Sequence changes in a minibinder against a Bacillota cytoplasmic protein

The target is a cytoplasmic protein from Bacillota, or possibly one domain of it.

Target sequence: MAEYQNRQELILEISKRAKLFIEEFNDINEKDKDRLIDGVDRTPTQMIAYQLGWMNLILDWENQEQQGDIVITPTPDYKWNNLGGLYDSFYKQYEEYTLKELCTMFIKAEEQIIQLINKYTDIELFQQGGRKWSSSTPSNWPIWKWIHINTVAPFKSFRTKIRKWKKLQQVECNY

Starting binder: MEELIVKFLREFYRDYNEMSAEEAIRRLREFYERVRDAMSDEELEREVRRLGKEKVGMNPLVLEELIDLLELVMEAFNQ

Predicted starting complex, target first:
């Protein structure tokens, strides 16, 4: 099922939700970026690291295939039904950055995803089999769906999560 | 009913890396046959999403693949 009539609709939705997500970090103090609050399963740093990890994986899958390598998704070291170690690797990779730095990296990764979208033909982007890496799972998703589920969808759900984190932080600070 | 759905989702997720598309569809067909009289298709999708996320901890990609394949099964039964 094609959710988008063309690539520009996908790009606009990515840009819209990326902006809504990343702006939620503007009022978070750097001293609190690694605070884990009861009721939320990630810190502000980890929420951005999660997004960076997935966007960079898509970019890397494409790069590996263009170089002639066989792509194993999500990675050779982790399987789709056991991603805890992969998530931990994302969090470790980004733990030493400030929120300002992470937000800058997020915007750059988003721009690279948009550049990637624009490199595909419409057939590659919207039909099944556009790449070997995109055909690696039972549903054989077209590339637009792989990008959608790893950008548009989590940008919305993680916006809800960071807003919950901020609300709960205020409750704890009042006591 | 929730227990039956959670059991199916756990087994599907456990076996996901070794499943062909044909095997995935076969399992979903059997699951749907067992549950379709108990709730509407919309209710089932809602419960599968909720339970897959909350009880099984399925990553969103596998959960969305499962939903897409389940919708194909639902369409076939409603022909």

None of these binders has been made or tested, so every structure and binding effect here is a prediction.

The first mutant, Y16F/D68S, probably binds the target more tightly than the starting design. In binder helix 1, Phe16 keeps the tyrosine's packing against target Trp80 and Pro138 and adds Thr137. In helix 4, Ser68 still hydrogen-bonds to target Trp141, and a hydrogen bond to Lys145 replaces the aspartate's salt bridge. Binder Glu65 also gains a bond to the backbone of target Ser139. Neither change can be credited alone, and the pair becomes the working design.

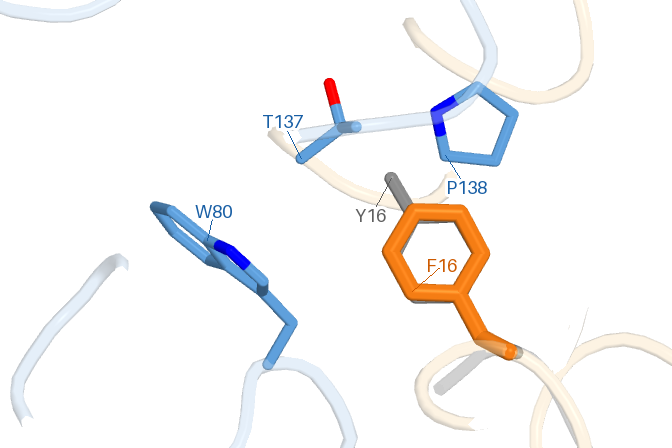
Y16F beside target Trp80, Thr137 and Pro138, with the old side chain in gray, the new one in orange and target residues in blue. In every panel, a dashed line is a polar contact in that particular model; the text goes by what most predictions agree on, which may be fewer bonds.

With L72E, the complex is predicted to form more readily. Leu72, in helix 4, has no persistent contact with the target, and the glutamate only grazes target Ser139, while binder Phe16 loses its contact with Thr137. The contacts do not explain the gain, though a largely exposed position may simply suit a charged side chain. Glu72 is carried forward.

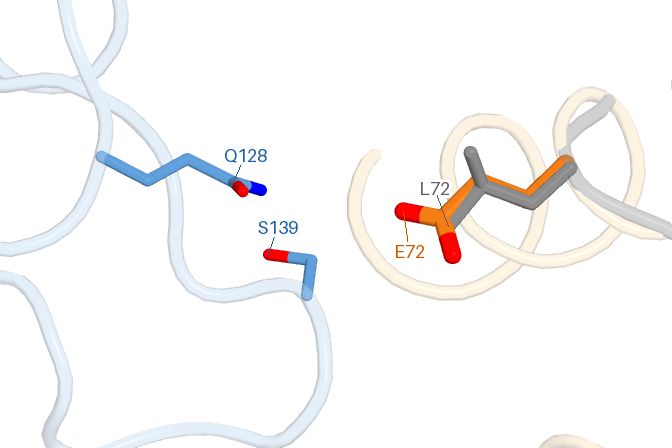
L72E with target Gln128 and Ser139.

S20T behaves in the model much like the working design. This binder loop residue goes from no lasting contact to brushing target Pro138, so the added methyl group seems to find little to do. Ser20 stays.

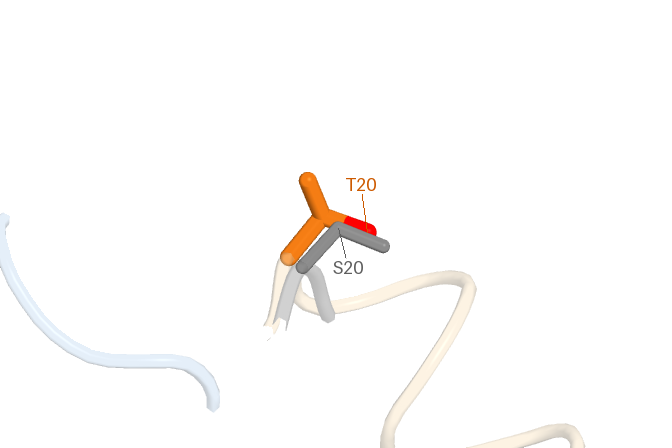
S20T, with no target residue near enough to be drawn.

By the model's reckoning, N59Q/S68V is a far weaker binder, with no reliable placement on the target. In the working design, loop residue Asn59 hydrogen-bonds to the backbone of target Trp80 and rests against Leu83. Glutamine lengthens that reach, while valine cannot make the bonds Ser68 forms with target Trp141 and Lys145. Either could be responsible, and both are dropped.

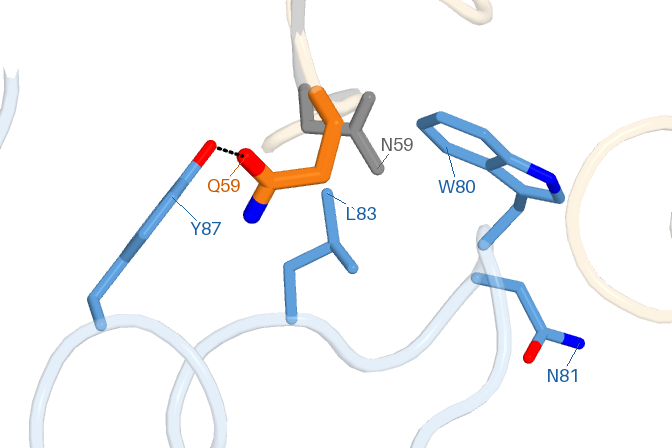
N59Q among target Trp80, Asn81, Leu83 and Tyr87.

N17H/N59Q probably loosens binding a great deal. In helix 1, His17 keeps the asparagine's contact with target Lys79 and its bond to the Trp80 backbone, but loses the hydrogen bond to Asn81. Gln59 still touches target Leu83, but bonds to Tyr87 instead of the Trp80 backbone. The two short amides seem well matched to this target loop, although neither is tested alone, and both stay.

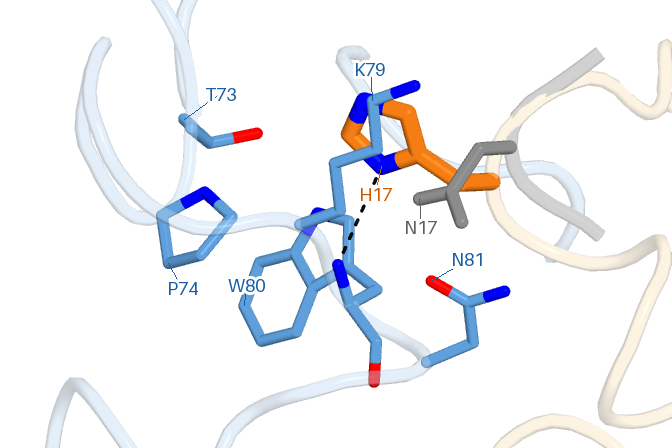
N17H near target Lys79, Trp80 and Asn81.

On making F16Y/E65L, the complex is expected to form far less readily. Tyr16 touches the same target residues as the phenylalanine, Trp80 and Pro138. Leu65, in helix 4, lies against target Ser139, Trp141 and Trp146, but cannot make the glutamate's side-chain hydrogen bonds to Thr137 and Ser139. The binder shifts, losing the bonds from its Asn17 to target Asn81 and its Asn59 to the Trp80 backbone, as well as Glu64's contact with target Ile149. The starting design accommodates Tyr16, which makes leucine the likelier culprit, but the mutant does not separate them. It is set aside.

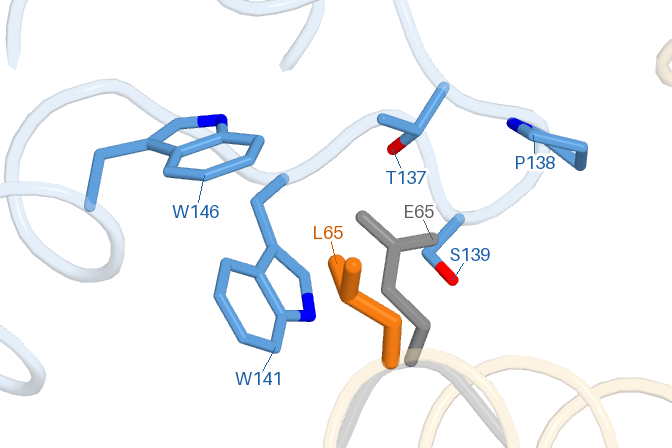
E65L against target Thr137, Pro138, Ser139, Trp141 and Trp146.

Y13A/F16D comes out as a severely compromised binder in the prediction, which cannot dock it convincingly. Binder Tyr13 normally packs against target Asn81 and bonds to it through its own backbone. Alanine gives up the ring, while Asp16 would put a charge against the nonpolar faces of target Trp80 and Pro138. Losing two aromatics from helix 1 plausibly leaves it little to grip with, and neither change is kept.

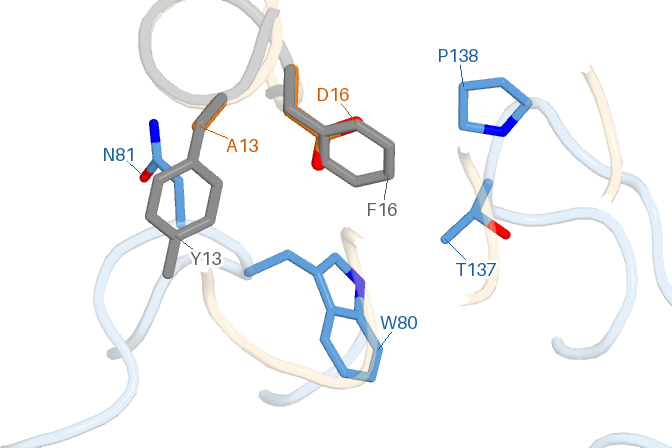
Y13A/F16D laid onto the working design's pose, with target Trp80, Asn81, Thr137 and Pro138.

The model rates F16W a weaker binder than the working design. The larger ring keeps target Pro138 but loses Trp80, and binder Leu61 comes away from target Trp141. An indole may be too bulky to sit between Trp80 and Pro138 as a six-membered ring does. Phe16 remains.

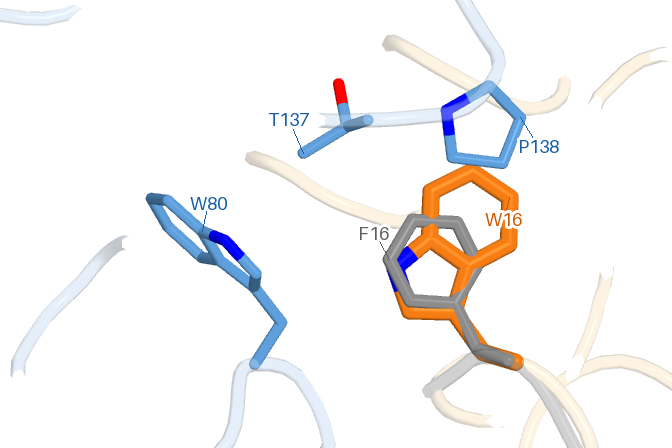
F16W beside target Trp80, Thr137 and Pro138.

F16M/L61E is likely to bind far less tightly, and yields no dependable complex. Leu61, in helix 4, ordinarily packs against target Trp80, Trp141 and Ile149, where a partly buried carboxylate would presumably be costly. Methionine also replaces the flat ring at binder position 16 with a flexible chain. Their shares of the loss are unknown, and both are discarded.

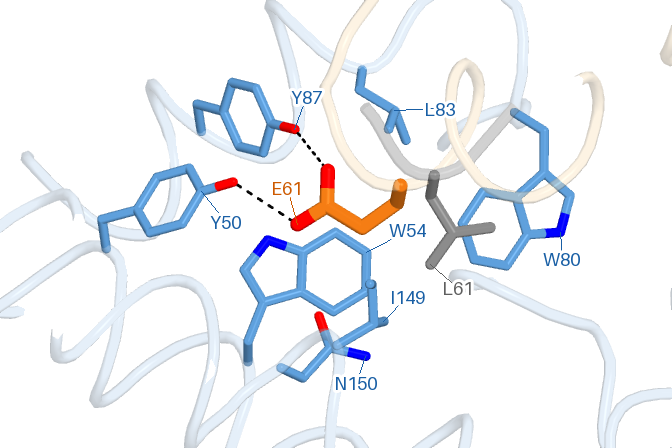
L61E with surrounding target residues, including Trp80, Leu83, Tyr87 and Ile149.

With A21M, the modelled complex forms less readily. Ala21, in helix 2, packs against target Pro138, and methionine does the same without finding another partner. The contacts offer no clear reason for the loss, and alanine stays.

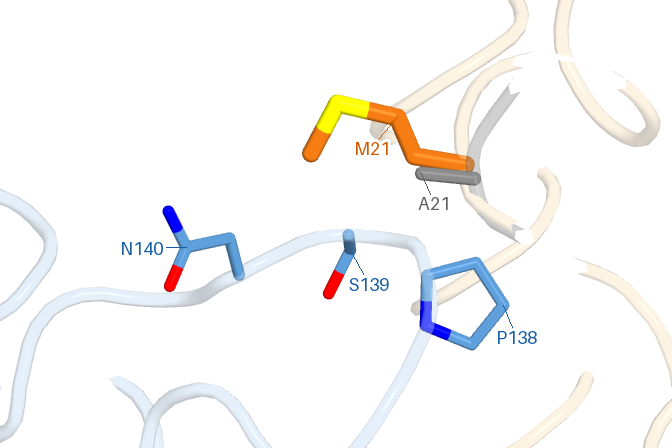
A21M next to target Pro138, Ser139 and Asn140.

E65A behaves as a poorer binder in the calculation. Alanine keeps only the contact with target Trp141, giving up the hydrogen bonds to Thr137 and Ser139. Binder Asn17 also loses its bond to target Asn81, and new packing by Phe16 on target Thr137 and Asn17 on target Trp80 apparently does not compensate. This single change suggests that the polar bonds from position 65 matter, and Glu65 is retained.

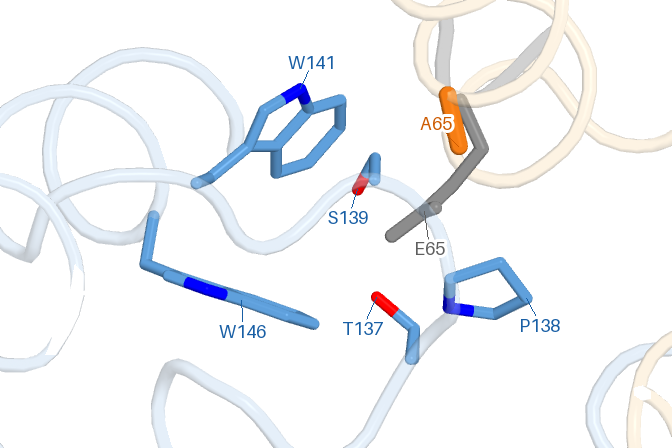
E65A facing target Thr137, Pro138, Ser139, Trp141 and Trp146.

By the model's estimate, A21Q is about as good a binder as the working design. Glutamine keeps the packing on target Pro138 and adds a hydrogen bond to its backbone, while binder Phe16 picks up target Thr137. Size alone is therefore unlikely to explain the methionine result, and a polar tip may be easier to accommodate here. With no net gain, Ala21 stays.

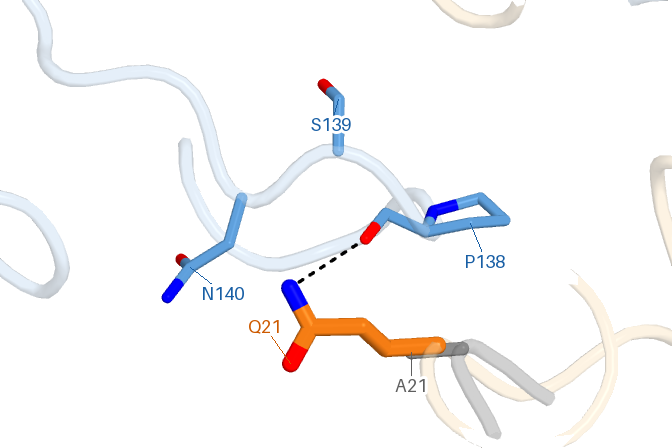
A21Q next to target Pro138, Ser139 and Asn140.

Y13E/L69V probably weakens binding sharply, and no trustworthy arrangement of the two chains emerges. Glutamate removes the ring that lies against target Asn81, and valine shortens a helix 4 side chain that packs on target Pro138 and Ser139. Both mutants that replace Tyr13 fare badly, but each carries a second change. The working design stands.

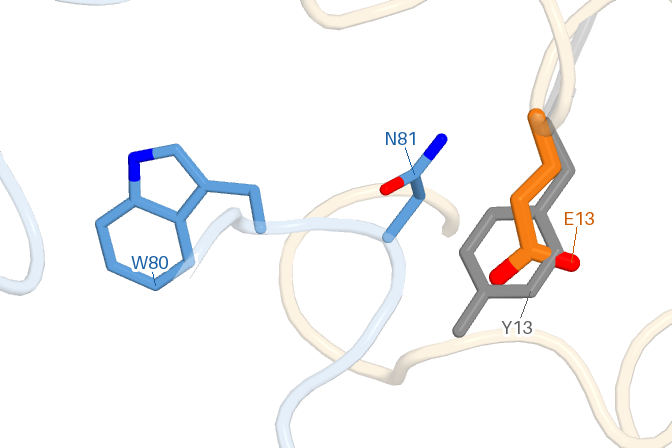
Y13E laid onto the working design's pose, with target Trp80 and Asn81.

Upon L61H, the complex is predicted to form far more readily. Histidine keeps the leucine's contacts with target Trp80 and Trp141 and exchanges Ile149 for Trp146. Binder Asn17 now also packs on target Asn81, and the backbone of Glu65 gains a hydrogen bond to target Ser139. Leu61 touches the same three tryptophans in the starting design, so the advantage may lie in how a flat, polar ring fits among the indoles. His61 joins the working design.

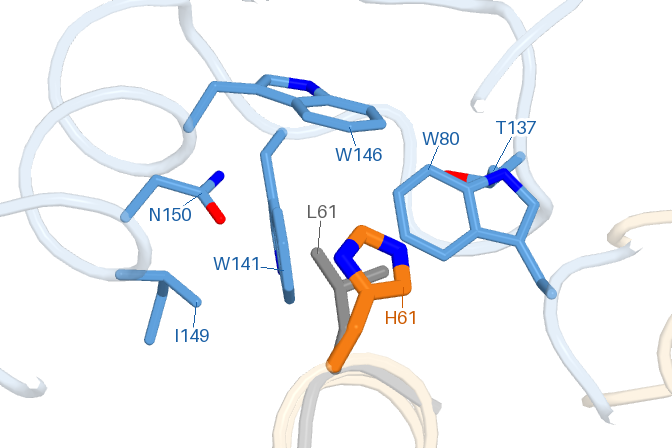
L61H among target Trp80, Trp141, Trp146 and Ile149.

E18R/E65Y is modelled as a badly impaired binder, without a credible bound position. Glu18, in helix 1, has no regular target contact to lose, although arginine reverses its charge. Tyr65 would put a bulky ring where the carboxylate bonds to target Thr137 and Ser139. Given the alanine result, position 65 is the stronger suspect, but neither change is isolated and neither is kept.

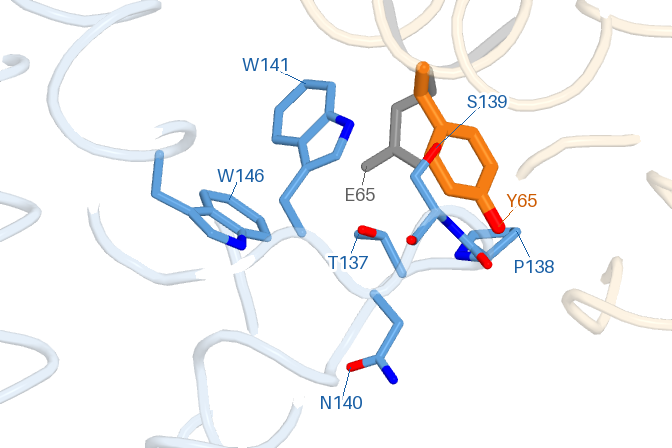
E65Y laid onto the working design's pose, with target Thr137, Ser139, Trp141 and Trp146.

By the model's reckoning, E65D binds about as well as the working design. Aspartate keeps the side-chain hydrogen bonds to target Thr137 and Ser139, though the packing on Trp141 and the bond from its own backbone are lost. Binder Phe16 and Ala24 gain contacts with target Thr137 and Pro138, respectively, while Asn17 stops packing on target Asn81. The carboxylate appears to matter more than the length of its stalk. Glu65 stays.

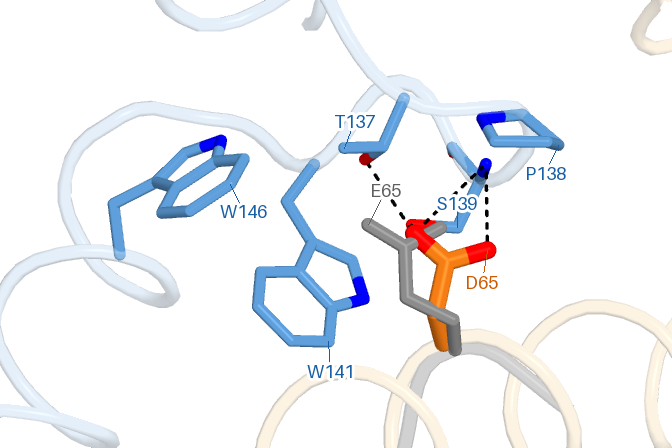
E65D facing target Thr137, Pro138, Ser139, Trp141 and Trp146.

The best design overall is Y16F/L61H/D68S/L72E, which has a confidently modelled interface and is predicted to bind far better than the starting design.

Final binder: MEELIVKFLREFYRDFNEMSAEEAIRRLREFYERVRDAMSDEELEREVRRLGKEKVGMNPHVLEELISLLEEVMEAFNQ

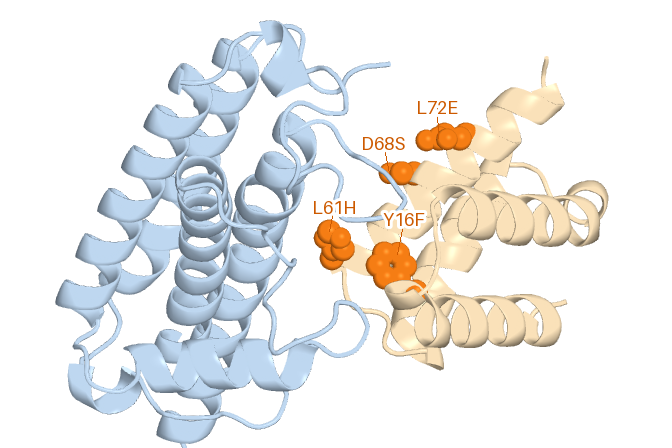
The whole final complex, with the target in pale blue, the binder in pale orange and side chains that differ from the start as orange spheres.

Against this target, the predictions favor a binder that sets modest rings against Trp80 and its neighbors while hydrogen-bonding to two loops. The clearest preferences are for histidine at binder position 61, among target Trp80, Trp141 and Trp146, phenylalanine over tryptophan at 16, and a carboxylate of either length at 65 for target Thr137 and Ser139. Glutamate is also preferred to leucine at the peripheral position 72, while 21 takes alanine or glutamine better than methionine.

On evidence from paired changes only, the predictions favor keeping Tyr13, Asn17 and Asn59 against the target loop from Lys79 to Asn81, a small hydrogen-bonding residue at 68 for target Trp141 and Lys145, and Leu69 against target Pro138. With the same caveat, they argue against acidic residues at 13, 16 and 61, glutamine at 59, and leucine or tyrosine at 65.